# Substitutions in a minibinder against a MarR family regulator

The target is a MarR family transcriptional regulator from unclassified Limnohabitans.

Target sequence: MIADQHKIMARLVELSHWEWANLPLLKTVVGRHVYFSIVHDAIFHASGPTDRSLKQVLNHPEYTDRAVRMKLREMEDEGLITRVYNEKDKRARQIVPTAKLLDLMAKHAENTQKMLEKDFIILERQS

Starting binder, the first lead: QLSFLGQLIINNAEMVVDAVGGKEAEEIAKEVKDAVEKAGDDKEALSKIAKTVADETKKLKEQ

Modelled complex:
């Protein structure tokens, strides 16, 4: 019987393989950073005012602004994001996920849930 | 009960309202919320709503 931690790590490996095969954005380190930054913003945007705008989340010390901007342009060209004029900061446009990206996020979450809930060994808890 | 995709669509519409502002954007976000709640977990209906939001978002600032 595989220990729970072995199962968890095995599912993470399976998830990583699925992500690699189905989410081309996640094949690069910059792509993963940008994608999960947008996911974070999409999930927590309705949580109220915060200092952590998407622009601030994308500003990571390990990536140059050029690398991030190139990835964002690539995503825009692939129809994953669009830019909307921001009335509060007229020098910048708000990055808005398209329907295509929202669908990818939903499929990503669904597959992750399936893999995490698909334990082949049922754990019996004697609380 | 809202699916994860439905919640993303509503949040996305609210993000546009925060950026664009105005009565027209607010009315669109309200219509989106109502439509998503009606669609429930119907993925096909939700996908159509998400495409409509994207199209309307594009129009709000290109004209």

No binding measurements inform this tutorial; every structure and outcome is predicted.

## F4->E

Binder F4, in helix 1, packs against target A106 and A109. True or false: would F4->E outperform the current lead?

Result: False, it is predicted to underperform, so F4 stays. No reliable pose emerges; a charged side chain probably suits this nonpolar patch poorly.

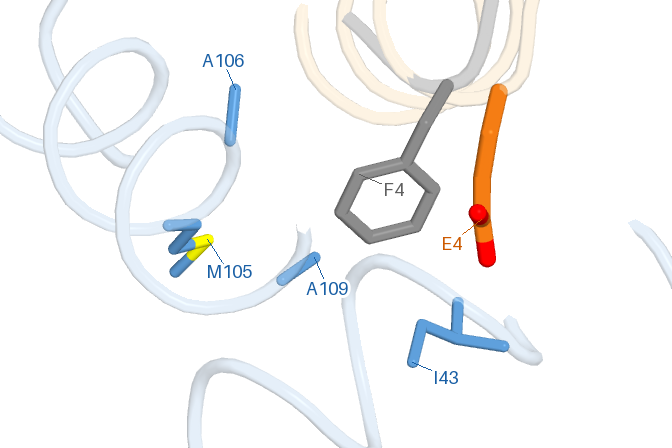
F4->E overlaid on the earlier pose, with the old side chain gray, the new one orange, and target I43, M105, A106 and A109 blue. Each close-up shows one of several predicted models, with close polar atoms joined by dashes; only those that persist from model to model count as bonds in the text.

## N11->T and M15->S

Binder N11 hydrogen-bonds to target A42's backbone, while binder M15 touches target H45, Q94 and V96. Is this mutant a poorer binder than the current lead?

Result: Yes, it is predicted to be poorer and is dropped. Its placement is uncertain. Shorter side chains may not reach these partners, though neither substitution can be blamed individually.

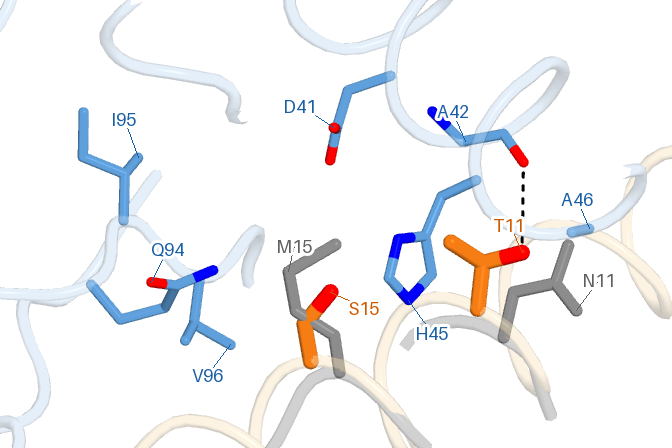
N11->T and M15->S near target A42, H45, Q94 and V96.

## V20->L

Binder V20, in helix 1, grazes target V84, Y85 and E87. Does V20->L hurt binding?

Result: No, predicted binding is essentially unchanged, and V20 stays. Leucine packs against target V84, but binder V16 loses target V96; these and other shifts may cancel.

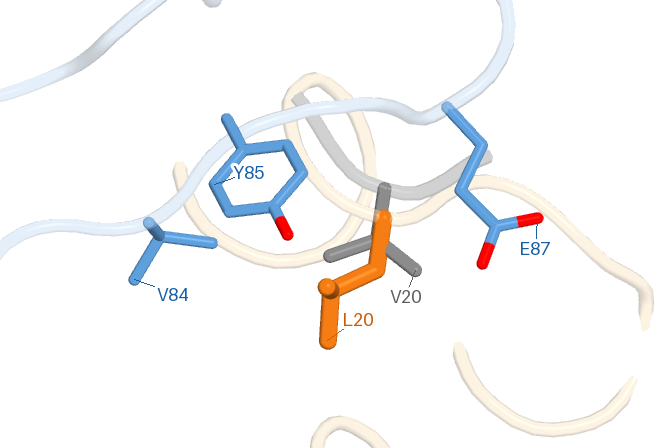
V20->L beside target V84, Y85 and E87.

## L60->F

Binder L60, in helix 3, has no consistent target contact. Is L60->F beneficial, detrimental or neutral?

Result: Strongly beneficial in the prediction, making this the current lead. F60 packs against target V84 and forms a backbone hydrogen bond with target Y85, which binder Q63 now touches too. The larger ring probably anchors the binder's end against this strand.

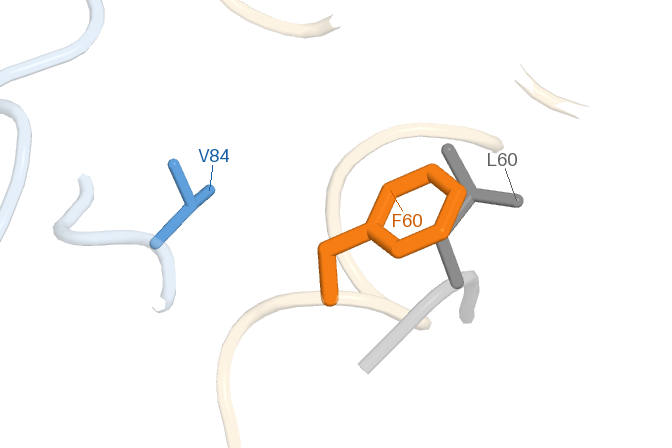
L60->F beside target V84.

## D18->Y and V20->E

Binder D18 hydrogen-bonds to target H45, and binder V20 now rests against target V84 and Y85. How do these substitutions affect binding?

Result: Very negatively, by prediction, and both are discarded. No dependable pose is found. Losing the histidine's partner or putting charge against a nonpolar surface could each contribute.

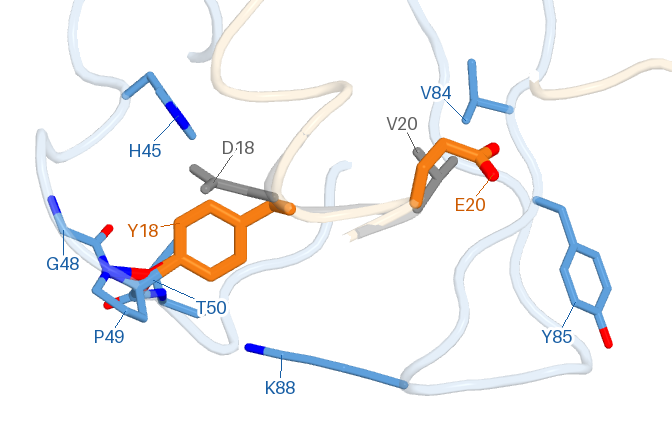
D18->Y and V20->E near target H45, V84 and Y85.

## M15->P

Binder M15 lies against target D41, H45, Q94, V96 and P97. What happens to binding with proline here?

Result: Predicted binding gets much weaker, so M15 stays. The pose is unresolved. Proline lacks a backbone NH and likely distorts helix 1.

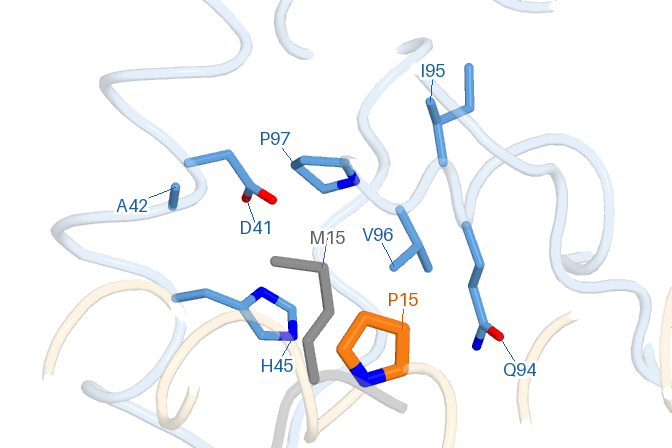
M15->P among target D41, H45, Q94, V96 and P97.

## L8->T

Binder L8, in helix 1, nestles among target A42, L102 and M105. True or false: would L8->T beat the current lead?

Result: False, it is predicted to fall far behind and is dropped. It has no reliable pose. Smaller, more polar threonine probably fails to fill this hydrophobic pocket.

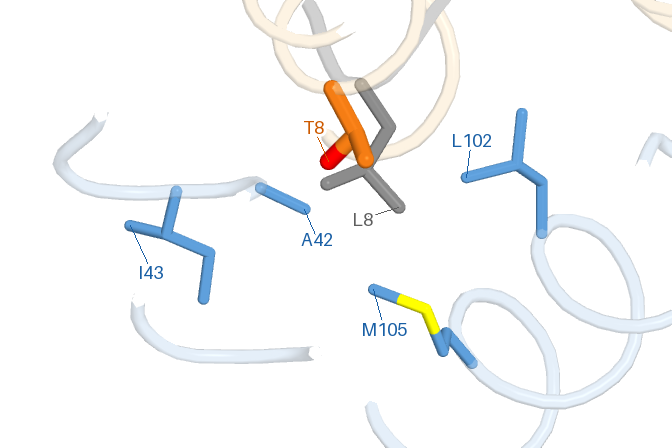
L8->T among target A42, I43, L102 and M105.

## V16->I

Binder V16, in helix 1, packs against target V96. Is the isoleucine mutant a poorer binder?

Result: Yes, it is predicted to be poorer, so valine stays. Isoleucine touches the same residue, leaving the decline unexplained by contacts.

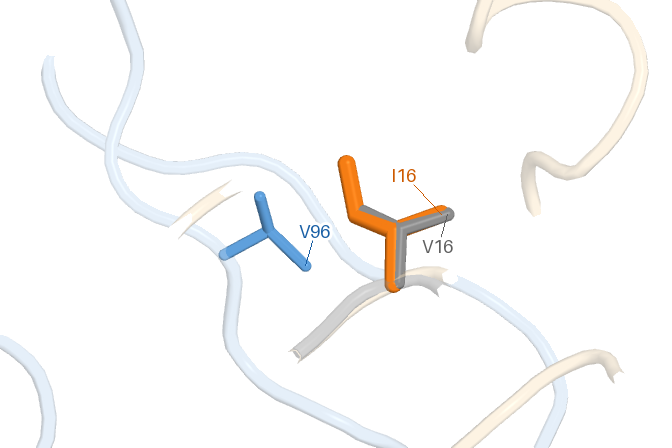
V16->I beside target V96.

## L8->V and K61->A

Binder L8 occupies the pocket by target L102, while K61, in the binder's tail, touches target T82. Do these substitutions hurt binding?

Result: Yes, predicted binding suffers greatly, and neither is kept. The pose is uncertain. Valine may underfill the pocket, but shortening K61 could matter too.

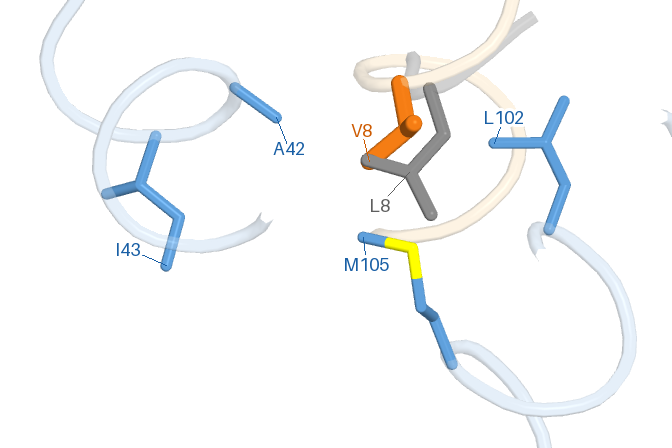
L8->V among target A42, I43, L102 and M105.

## N12->A and M15->I

Binder N12 hydrogen-bonds to target P97's backbone and touches target L102; binder M15 spans target D41, H45, Q94, V96 and P97. Is this pair beneficial, detrimental or neutral?

Result: Beneficial in the prediction, and both enter the current lead. A12 only brushes the target, I15 keeps target H45 and Q94, and binder T57 gains target T82 and V96. Compact side chains may let the binder settle better, though their separate effects are unknown.

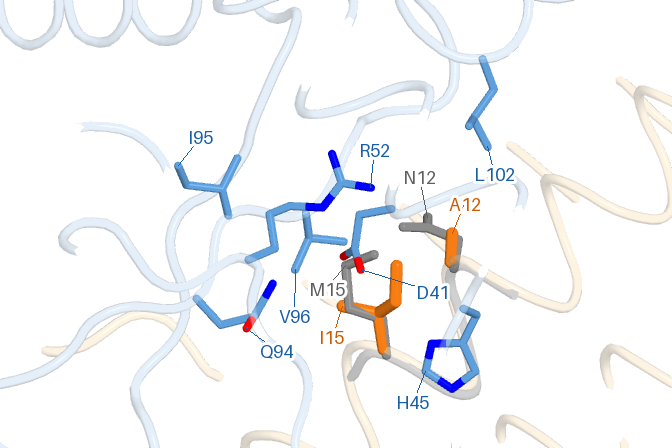
N12->A and M15->I near target H45, Q94, V96 and L102.

## N11->I

Binder N11 bonds to target A42's backbone and touches target H45. How does isoleucine here affect binding?

Result: Very negatively, by prediction, so N11 stays. I11 touches target A42 but cannot hydrogen-bond through its side chain, a likely cause. Binder F4 also loses contact with target I43.

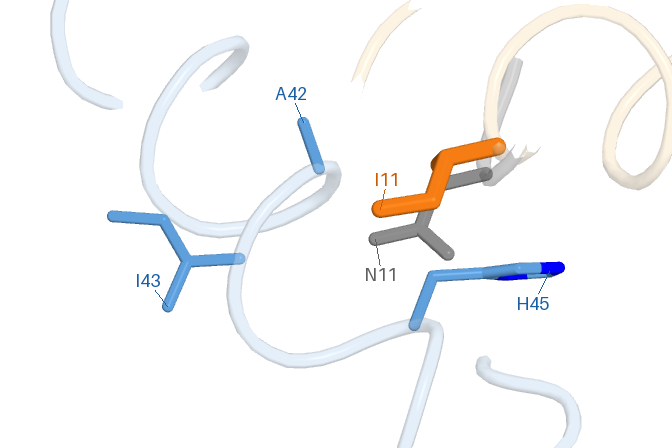
N11->I beside target A42, I43 and H45.

## L8->F and I15->F

Binder L8 sits among target A42, L102 and M105, and binder I15 meets target H45 and Q94. What happens with phenylalanine at both?

Result: Predicted binding weakens sharply, and the mutant is dropped. It cannot be placed reliably; either ring, or both, may be too bulky.

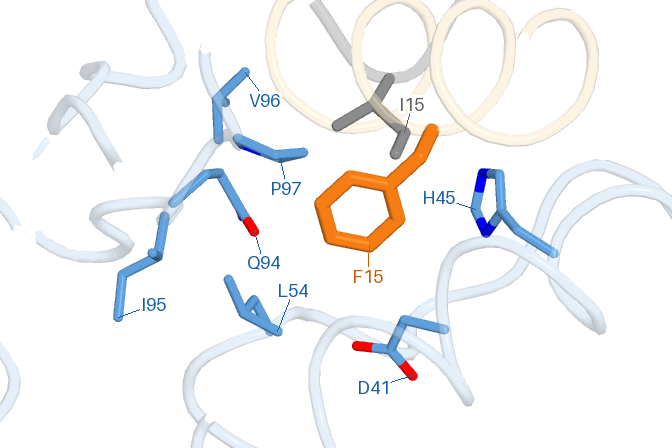
I15->F near target H45, Q94 and V96.

## V16->E

Binder V16 still rests on target V96. True or false: would V16->E outperform the current lead?

Result: False, it is predicted to do far worse, so V16 stays. No clear pose emerges. Burying a charge against valine is probably costly and, with the isoleucine result, suggests a site selective for shape and chemistry.

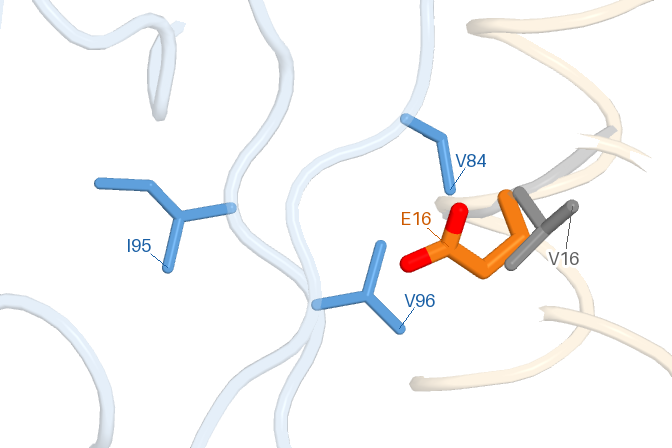
V16->E overlaid on the earlier pose, near target V84, I95 and V96.

## I10->V and E62->A

Binder I10 has no lasting target contact, while E62, in the binder's tail, forms a salt bridge with target R93. Is this mutant a poorer binder?

Result: No, it is predicted to be equivalent and is not adopted. V10 stays clear of the target. A62 touches target Y85 and R93 and makes a backbone hydrogen bond with target R83, while binder D18 pairs with target R52. These gains may offset the lost bridge.

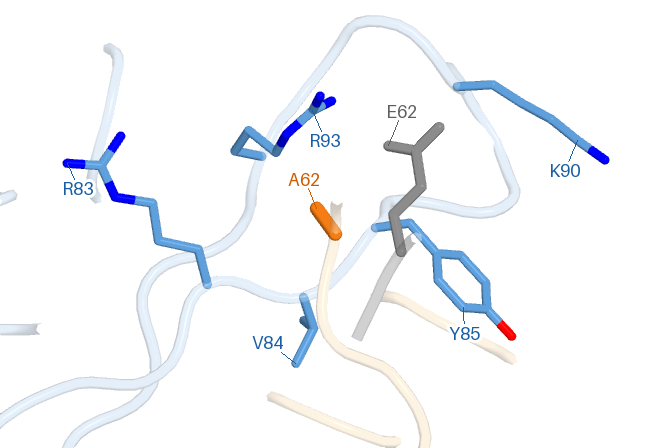
E62->A near target R83, Y85 and R93.

## L8->S and K43->E

Binder L8 fills its hydrophobic pocket, and binder K43, in helix 3, lightly touches target E110. Do these substitutions hurt binding?

Result: Yes, predicted binding falls steeply, and both are discarded. S8 hardly reaches target A42, L102 and M105, E43 puts negative charge near target E110, and binder N11 loses its bond to target A42. Poor filling and repulsion may both contribute.

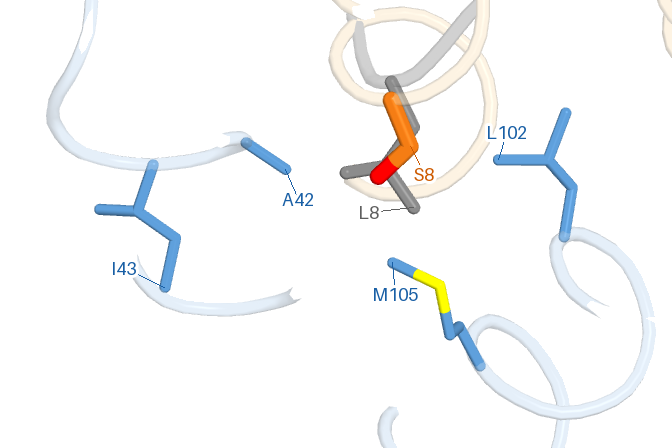
L8->S among target A42, I43, L102 and M105.

## V20->F

Binder V20 packs against target V84 and Y85. Is V20->F beneficial, detrimental or neutral?

Result: Strongly detrimental in the prediction, so V20 stays. F20 meets the same residues, but binder F60 loses its packing on target Y85. Leucine was tolerated before F60 arrived; this larger ring may crowd it.

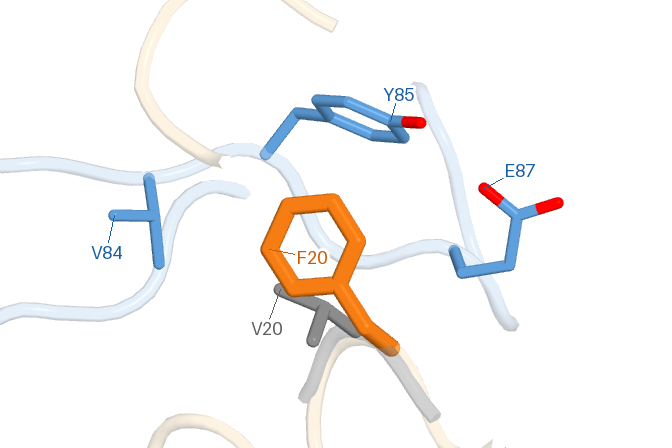
V20->F beside target V84, Y85 and E87.

## I9->L and A19->M

Binder I9 skims target L102. Binder A19 touches target Q94 and shares a backbone hydrogen bond with target E87. How do these substitutions affect binding?

Result: Very negatively, by prediction, and neither is kept. The pose is undetermined. Methionine may obstruct the close backbone approach, though I9->L could also contribute.

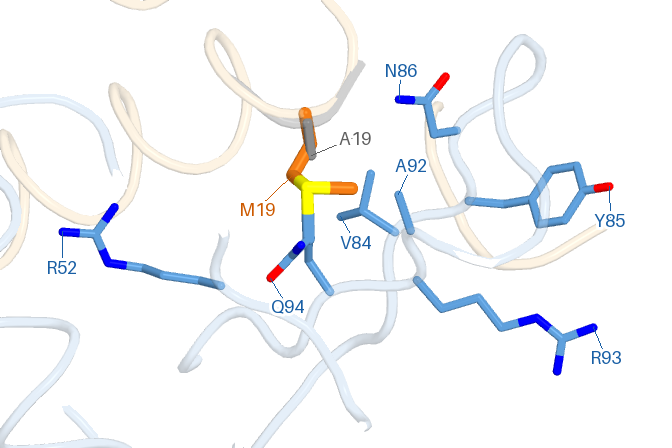
A19->M near target V84, Y85, N86 and Q94.

## A54->D

Binder A54, in helix 3, makes glancing contact with target T98 and A99. What happens to binding with aspartate here?

Result: Predicted binding improves, and D54 joins the current lead. It packs against both residues and hydrogen-bonds to target A99's backbone. Its carboxylate probably caps a free NH at the start of that target helix.

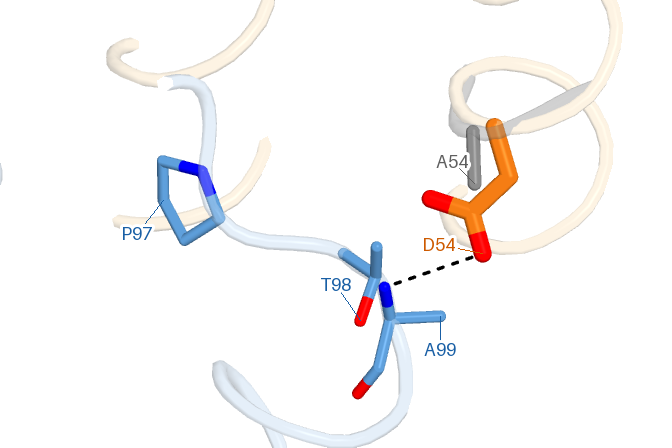
A54->D beside target P97, T98 and A99.

## E56->D and Q63->K

Binder E56, in helix 3, has no regular target contact, and the binder's terminal Q63 touches target Y85. True or false: would this mutant outperform the current lead?

Result: True, it is predicted to do better, and both substitutions are kept. D56 makes no steady contact. K63 retains target Y85 and forms a salt bridge with target E87, despite the like charge of target K90 nearby. Binder K61 gains a backbone hydrogen bond to target R93, while binder T57 and K61 lose their packing contacts. The bridge plausibly helps, but neither substitution was tried alone.

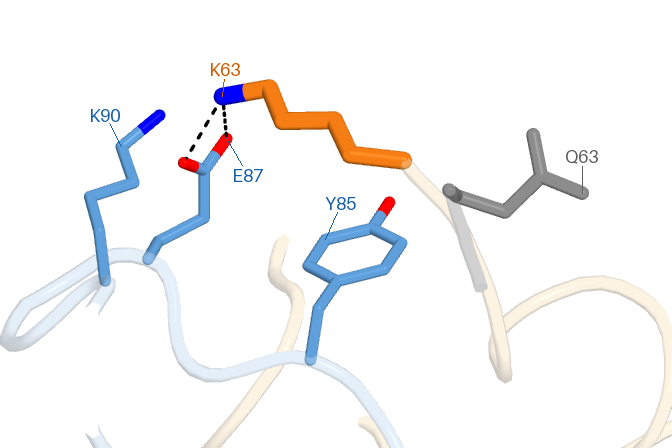
Q63->K near target Y85, E87 and K90.

## The final design

The best design overall is predicted to bind far better than the start, with a confidently modelled interface. It carries N12->A, M15->I, A54->D, E56->D, L60->F and Q63->K.

Final sequence: QLSFLGQLIINAAEIVVDAVGGKEAEEIAKEVKDAVEKAGDDKEALSKIAKTVDDDTKKFKEK

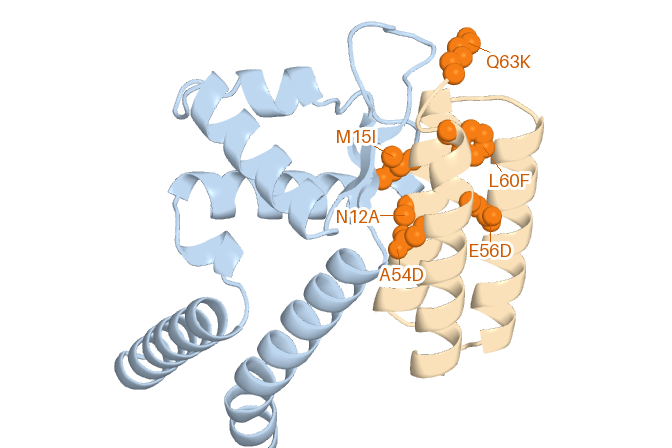
The final complex, with the target pale blue, the binder pale orange and the changed side chains as orange spheres.

## What this target wants

Against the target's helices, the predictions favor hydrophobic binder residues: F4 on target I43, A106 and A109, and L8 among target A42, L102 and M105, with binder L5 alongside. They favor hydrogen-bonding side chains at binder N11 and D54, facing the backbones of target A42 and A99. Binder D18 keeps its hydrogen bond to target H45.

Along the target's strands, they favor compact binder residues I15, V16, A19 and V20, with A12 nearby, and an aromatic F60 against target V84 and Y85. Binder K43, E62 and K63 complement the charges of target E110, R93 and E87, although the E62 bridge appears replaceable.

They disfavor charge at binder positions 4 and 16, proline at 15, isoleucine at 11 or 16, and phenylalanine at 20. Every mutant replacing binder L8 is predicted to bind far worse, although only threonine was tried alone.